# Recognition of a Trehalose 6-Phosphate Phosphatase by a Minibinder

The starting design was a helical minibinder of 80 residues, modelled against trehalose 6-phosphate phosphatase from Tateyamaria.

Target sequence: MPKLPPCTEAAIFLDFDGTLVDLAPTPDSIHIPDTLPALLTDLQGRAGGALVLISGRAAGDLAHWLPDFSGLIVGGHGAEWRQGGTVQPRVDVAPDSLAMLRDAASAFAGTTPSILLEEKPTGLVLHYRAQPDLQDRVETFTADLSQTHTDFEAHPAKMAIEMRPRGVGKDLAMADVMALEPYAGRTPVMIGDDTTDEPAMAWAQKQGGLGIKVGTGDTNARHRLPDTLAVHRLLKHWP

Starting binder sequence: RRRRITLEAFRRIYRREVGDNEQIADYVYEIYLEEGRTSDERKIAEDRHELDRVLRNLGLSREERRRVFRLLRRLRRENQ

Folding the sequences together gives this model.
Amino acid sequence: MPKLPPCTEAAIFLDFDGTLVDLAPTPDSIHIPDTLPALLTDLQGRAGGALVLISGRAAGDLAHWLPDFSGLIVGGHGAEWRQGGTVQPRVDVAPDSLAMLRDAASAFAGTTPSILLEEKPTGLVLHYRAQPDLQDRVETFTADLSQTHTDFEAHPAKMAIEMRPRGVGKDLAMADVMALEPYAGRTPVMIGDDTTDEPAMAWAQKQGGLGIKVGTGDTNARHRLPDTLAVHRLLKHWP
Amino acid sequence: RRRRITLEAFRRIYRREVGDNEQIADYVYEIYLEEGRTSDERKIAEDRHELDRVLRNLGLSREERRRVFRLLRRLRRENQ
Repeated sequence: MPKLPPCTEAAIFLDFDGTLVDLAPTPDSIHIPDTLPALLTDLQGRAGGALVLISGRAAGDLAHWLPDFSGLIVGGHGAEWRQGGTVQPRVDVAPDSLAMLRDAASAFAGTTPSILLEEKPTGLVLHYRAQPDLQDRVETFTADLSQTHTDFEAHPAKMAIEMRPRGVGKDLAMADVMALEPYAGRTPVMIGDDTTDEPAMAWAQKQGGLGIKVGTGDTNARHRLPDTLAVHRLLKHWP
Repeated sequence: RRRRITLEAFRRIYRREVGDNEQIADYVYEIYLEEGRTSDERKIAEDRHELDRVLRNLGLSREERRRVFRLLRRLRRENQ
């Protein structure tokens, strides 16, 4: 049982997939437990509003799954926030800069048909899963793209490289959120399940707070919970 | 022992049941092949959730994405 700050003293950051909800055998059968919306609303109230959903998913996508959640949603690994029913970009990337990045990537993918270009609201991903020996070529292209399109940087992903705005990350978003009311002065607690949560959990611990890893695997978090049911119990009985 | 459909056969089925984008079909075919090489159901679920995100960002409708997953489930059953 981790030693938690009281909910009136905590700023609580929660990942979604694999943390609040189980990964379904198929994505079209994602199940939101009937008790989850009320659980989040209750904790949000007890924490004085200091409860944040933080995810790689688009903020609007999370809002779709949890339509009654009124708290802050940090989506796109920090690239956009949703509060009060509107999604606001948190990175100041000019639309022309993103369009130029997309045009360059589209031209590259057009000459290399096995590369699949995925456009995201604030960036893009070049997938080489269909032809893995293109990895070096994609790495070279995206490194060059980072140098010529300086608002963006390359991040490795599974059989892919993602171009994200510079200064985007869950740890950086937590830092920005912790500067605002009602989060300022509180003890940050980050709960997440995969490697993309590790920088945020480490950051929370560096600030004197807690990182809580959900599931198995190596982690820098000082605490661990076995599954999503354990997360729900922790949230329900938060002191 | 395991019978795997060819890329050409997969493209024909994909075109018939989902849509006509061969780049996306080829990407999904690789997921199909990877699923056949493992019995780790958690890894399969994680990869399918990632695939759903990718397909959504590529502009596939909810119904088209459902068709992809029905196809993958069917082909996995036929390999068993």

On the binder's second helix, Q23 hydrogen-bonded to the target backbone at P113 and I115, while Y27 lay against target L116, H127 and R129. The third helix ran from target L23 and P27 to target E118 and L116, presenting many charged side chains along the way. The fourth helix met the target loop carrying T26, P27 and D28.

All structures were computed, and every effect on binding was a judgment drawn from a prediction model's assessment of the interface, not a measurement. Each variant was compared with the reference, meaning the best design up to that point.

## E46→R

Replacing binder E46 with arginine was predicted to strengthen binding. The glutamate, on the third helix, had rested against target L23, whereas the arginine formed salt bridges with target D193 and D194. A positive charge probably suited this acidic loop. The variant became the reference.

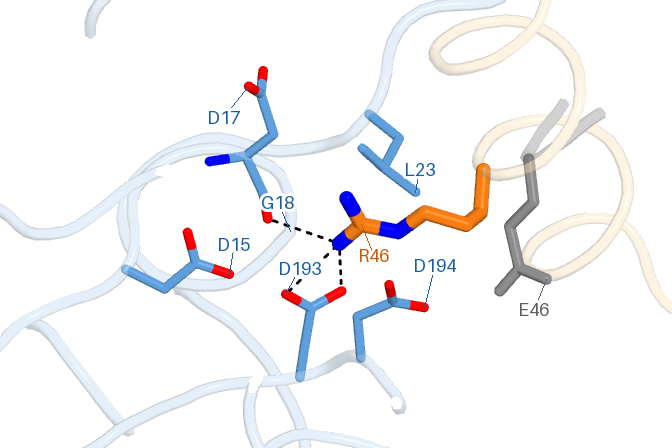
E46→R near target L23, D193 and D194, with the old side chain gray, the new one orange and target residues blue. In every panel, a dashed line is a polar contact in that particular model; only those that persist from model to model count as bonds in the text.

## Q23→F, R42→M, R62→E and R66→K

Together, Q23→F, R42→M, R62→E and R66→K had a strongly negative predicted effect. In the reference, binder Q23 and R42 had hydrogen-bonded to the target backbone, and binder R62 had paired with target D28. Their replacements were ill suited to those roles, but the variant could not be placed reliably, and no single cause could be identified.

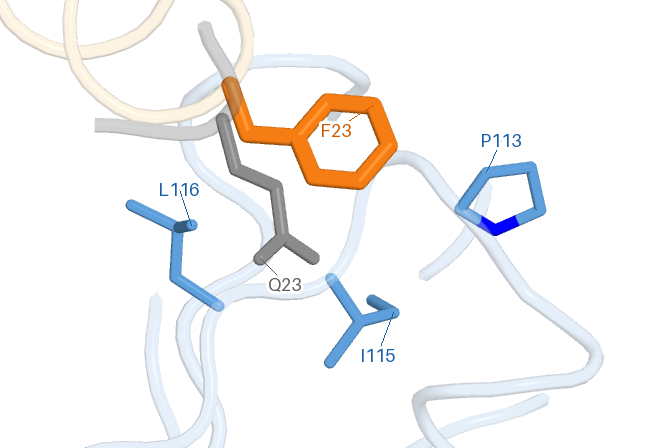
Q23→F beside target P113, I115 and L116.

## N57→T

The N57→T variant was predicted to bind more weakly. On the third helix, threonine kept the asparagine's hydrogen bond to target E118 and also touched target K120, so the contacts did not explain the decline.

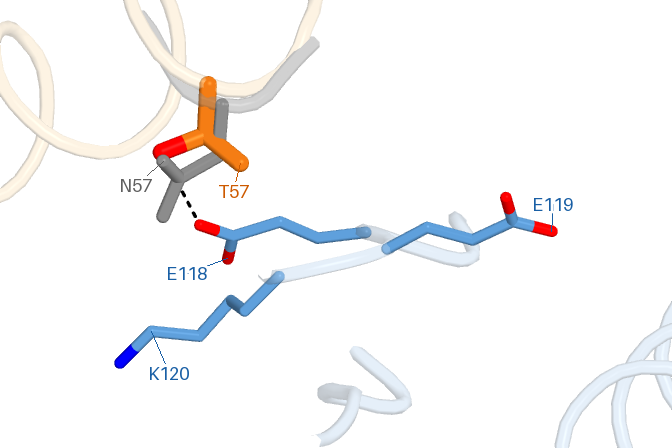
N57→T with target E118, E119 and K120.

## Y27→L, R46→E, L58→G and R73→D

Combining Y27→L, R46→E, L58→G and R73→D was predicted to weaken binding greatly. It removed the tyrosine that bonded to target H127, the arginine that paired with target D193 and D194, and the leucine that covered target L116. No dependable arrangement of the complex emerged, and any of these losses might have contributed.

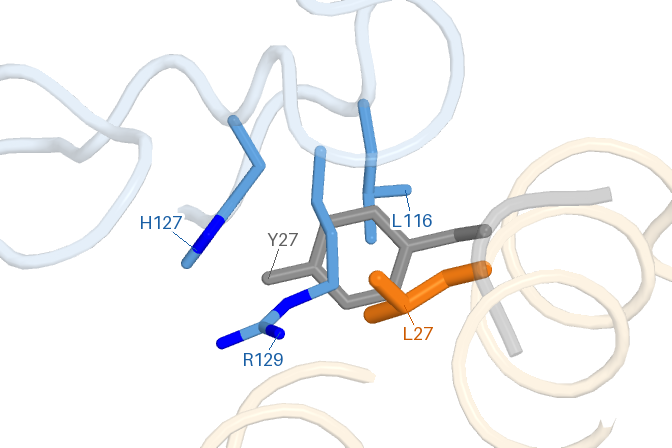
Y27→L among target L116, H127 and R129.

## S39→A

S39→A left predicted binding essentially unchanged. Neither side chain at this binder loop position made lasting contact with the target, and the serine was retained.

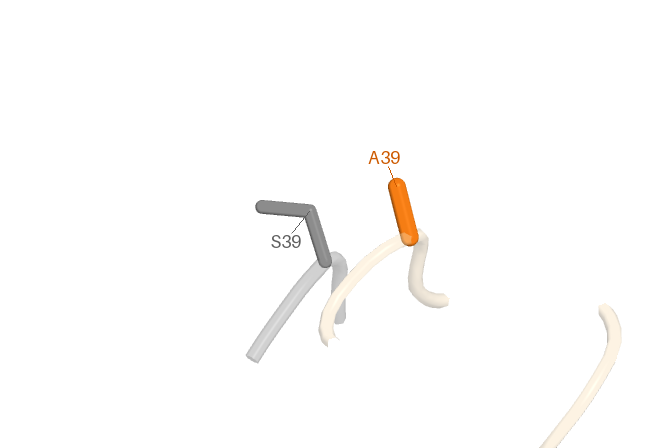
S39→A, with no target residue near enough to be drawn.

## H49→L

For H49→L, the predicted effect was positive. The histidine, on the third helix, had touched target L23 and P27 and hydrogen-bonded to the backbone of target A24. Leucine settled against target D17 and P27, while binder R48 gained a hydrogen bond to the backbone of target P25. A nonpolar side chain may have fitted the proline surface better and let its neighbors adjust. The replacement was carried forward.

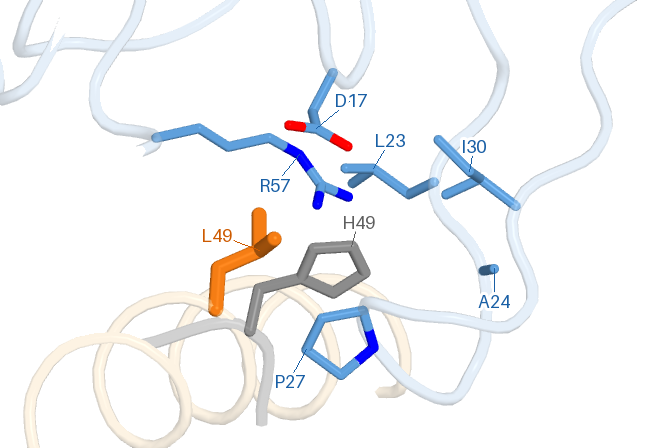
H49→L amid target D17, L23, A24 and P27.

## R46→E

The reversal R46→E was predicted to weaken binding. Glutamate still touched target L23, but it lost the salt bridges to target D193 and D194 and brought its own negative charge close to the former. This supported charge complementarity as the reason arginine was favored.

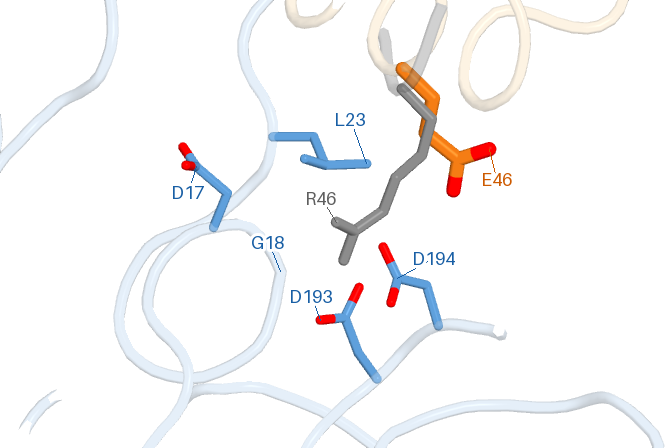
R46→E near target D17, L23, D193 and D194.

## E30→G

With E30→G, the binder was predicted to bind about as tightly as before. The glutamate, on the second helix, had leaned on target R129 and A130, whereas glycine only grazed the arginine. That packing appeared dispensable, and the reference stood.

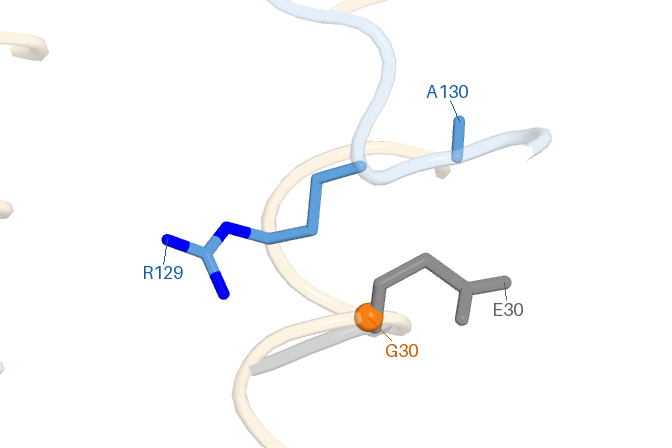
E30→G beside target R129 and A130.

## R53→Q

The R53→Q variant was predicted to bind more tightly. This third-helix arginine had formed a salt bridge with target E118 but also sat near the positive target K120. Glutamine instead hydrogen-bonded to the backbone of target A58, while binder E50 and R62 gained hydrogen bonds to target H77 and H64, respectively. Relief of repulsion, together with the new bonds, plausibly outweighed the lost ion pair. This variant became the reference.

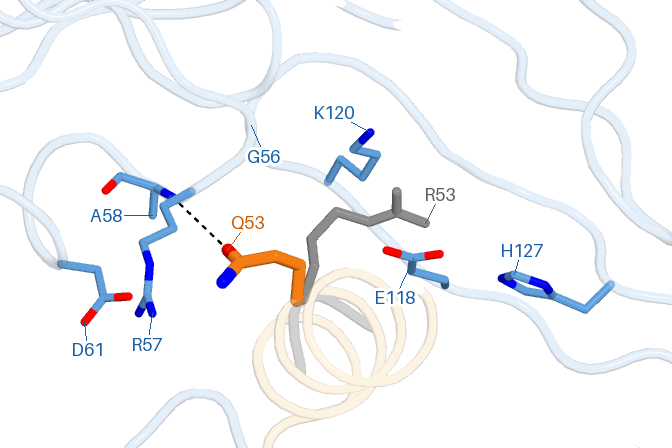
R53→Q among target A58, E118 and K120.

## E30→G in the Q53 background

Made in the new reference, E30→G again had a neutral predicted effect. As before, packing against target R129 and A130 largely disappeared, along with the hydrogen bond from binder Y27 to target H127. That bond therefore seemed inessential too. The glycine was not adopted.

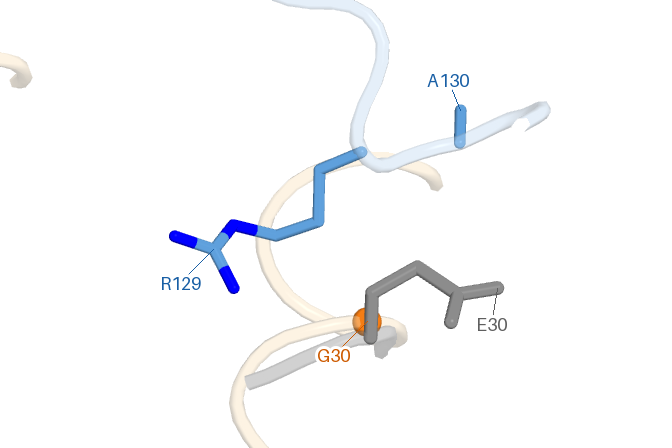
E30→G with target R129 and A130.

## Q23→H

On its own, Q23→H was predicted to weaken binding sharply. Histidine kept the hydrogen bond to the backbone of target P113 but lost the bond to target I115 and the packing against target L116. The flexible glutamine amide probably bridged this stretch of backbone in a way that a ring could not.

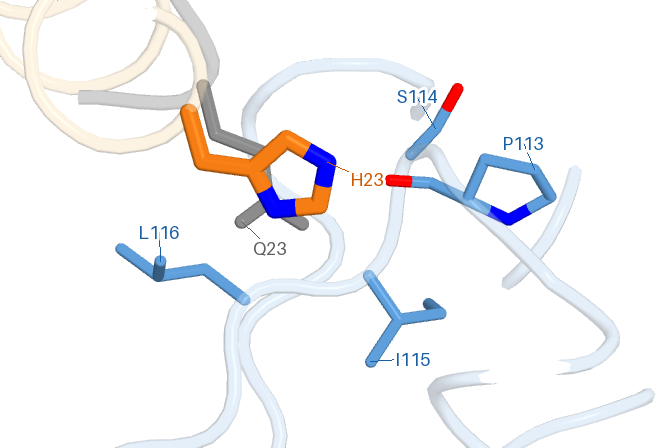
Q23→H along target P113, S114, I115 and L116.

## L49→A

The predicted effect of L49→A was strongly negative. Alanine no longer reached target D17 and scarcely met target P27, and the hydrogen bonds from binder E50 and R62 were lost. Leucine's bulk apparently helped seat the wider interface.

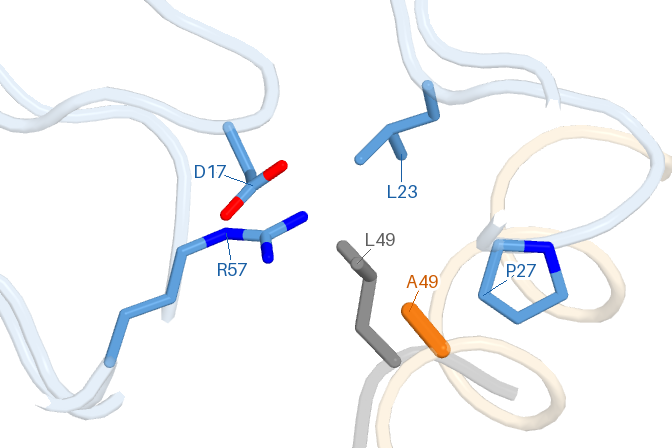
L49→A facing target D17, L23, P27 and R57.

## Y27→H, R48→Y, L49→E and L58→A

A variant bearing Y27→H, R48→Y, L49→E and L58→A was predicted to bind far more weakly. Binder H27 kept the tyrosine's packing without its hydrogen bond, and binder Y48 lost the bond to target P25. Binder E49 placed a negative charge beside target D17, while the alanine withdrew from target L116 and E118. Repulsion and lost packing were both plausible causes, but could not be separated.

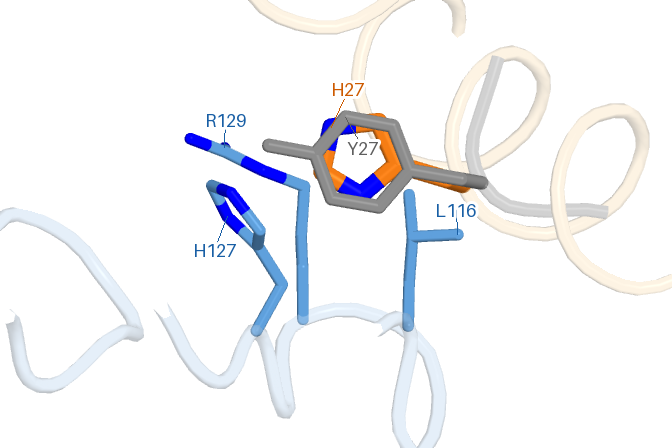
Y27→H against target L116, H127 and R129.

## E30→D, L49→F, R62→Y and F69→W

Much weaker binding was predicted for the combination of E30→D, L49→F, R62→Y and F69→W. Binder D30 gained a salt bridge with target R129, and binder F49 and W69 kept their predecessors' packing partners. However, binder Y62 lost the hydrogen bond to target H64, and binder R48 left target P27. The larger rings may have disturbed the fit, although the contacts did not clearly account for so large a decline.

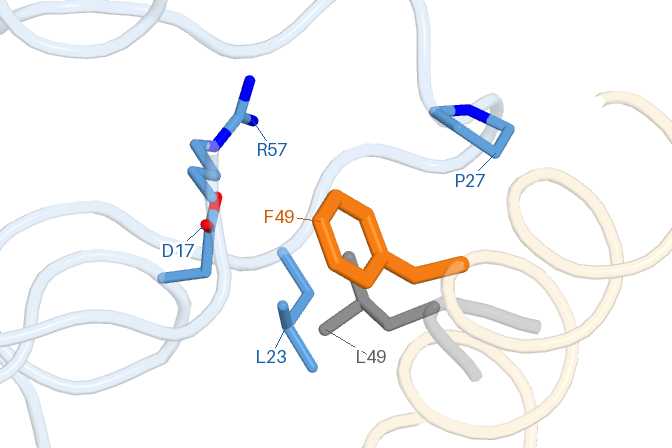
L49→F near target D17, L23, P27 and R57.

## A45→R

A45→R made no appreciable difference to predicted binding. The alanine, on the third helix, had touched target L23. Arginine added a hydrogen bond to that residue's backbone and reached target A24 and P25, yet the broader contact brought no evident benefit. Alanine stayed.

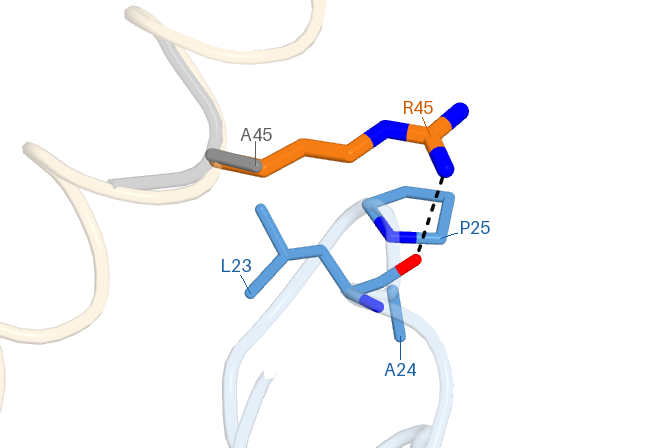
A45→R alongside target L23, A24 and P25.

## E30→G, I31→L, R48→W and Q53→E

The joint predicted effect of E30→G, I31→L, R48→W and Q53→E was neutral. Binder L31 maintained contact with target R129, which binder G30 only brushed. Binder W48 spread over target P25, T26 and P27, but both it and binder E53 lacked the earlier hydrogen bonds to the target backbone. Gains and losses may have cancelled, and the reference was kept.

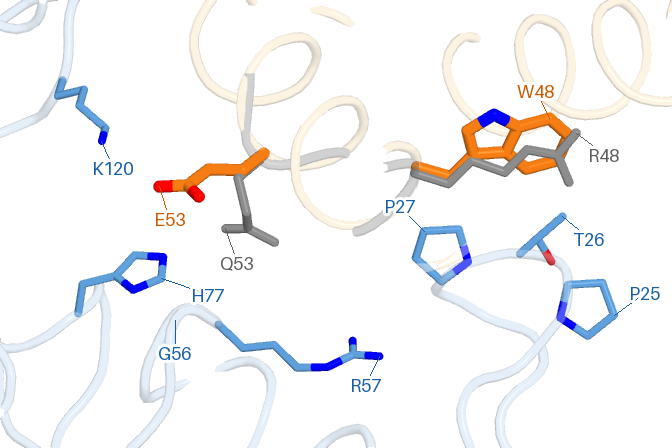
Q53→E and R48→W with target P25, T26, P27, G56 and H77.

## I31→Y

I31→Y was predicted to weaken binding. Like isoleucine, this second-helix tyrosine lay against target R129, and it added a hydrogen bond there. Elsewhere, binder E34 lost a salt bridge with target K158 and binder E50 lost its bond to target H77, suggesting that accommodating the ring carried a wider cost.

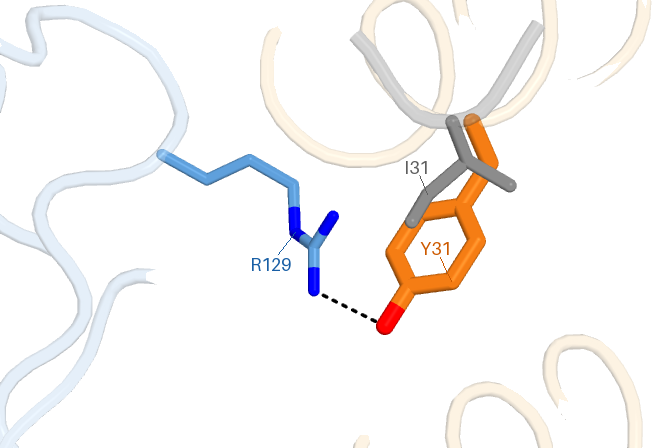
I31→Y next to target R129.

## E30→A, K43→E, L58→V and R73→E

The variant with E30→A, K43→E, L58→V and R73→E was predicted to bind more tightly. Binder K43, on the third helix, had faced the like charge of target K158, and glutamate turned that encounter into a salt bridge. Binder A30 still touched target R129, binder V58 kept target L116 and E118, and binder E73 kept target T26. The charge reversal at position 43 offered a plausible explanation, although it was never tested alone. All four replacements were carried forward.

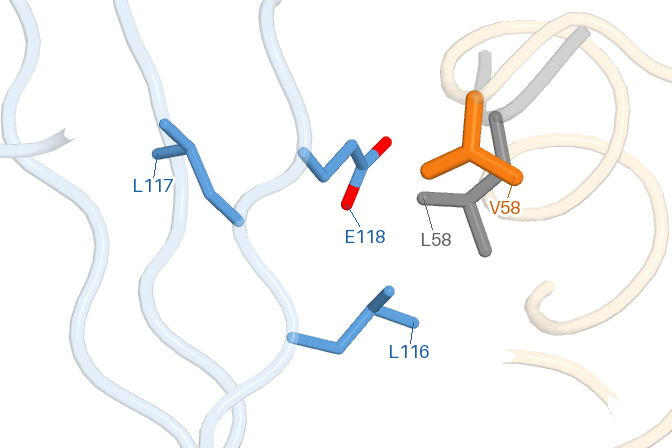
L58→V over target L116, L117 and E118.

## The resulting design

This last variant was the best overall and was predicted to bind far more tightly than the starting design, through a confidently modelled interface. It carried E30→A, K43→E, E46→R, H49→L, R53→Q, L58→V and R73→E.

Final binder sequence: RRRRITLEAFRRIYRREVGDNEQIADYVYAIYLEEGRTSDEREIARDRLELDQVLRNVGLSREERRRVFRLLERLRRENQ

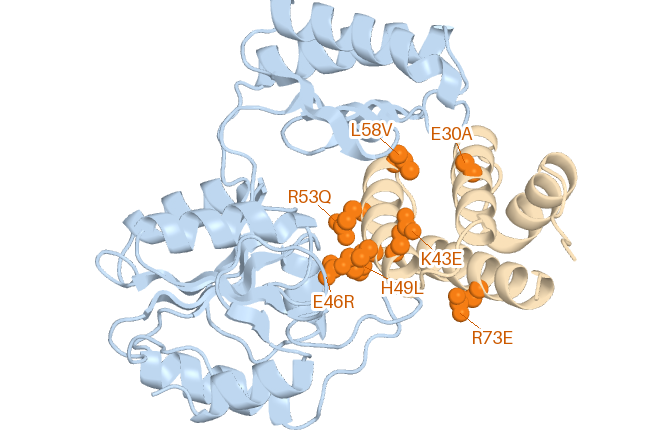
The final complex, with the target pale blue, the binder pale orange and side chains that differ from the start as orange spheres.

## What the target favored in a binder

The predictions pointed most clearly to binder positions 23 and 49 as supports of the interface. They favored glutamine at 23, bonding to the backbone of target P113 and I115, and leucine at 49, filling the space by target D17 and P27. Tyrosine at 27 and leucine or valine at 58 covered the strand around target L116, although these positions were varied only in combinations.

Charge preferences were local. The predictions favored arginine at binder position 46, opposite target D193 and D194, and glutamine over arginine at 53, near target K120. With less certainty, they favored glutamate at 43, opposite target K158. Binder positions 30, 39 and 45 tolerated the single replacements tried.

The choices to avoid in the binder, by the same predictions, were histidine at 23, tyrosine at 31, glutamate at 46, alanine at 49 and threonine at 57. Extra contacts alone did not ensure tighter predicted binding, which appeared to depend more on matching each side chain's size and charge to its surroundings.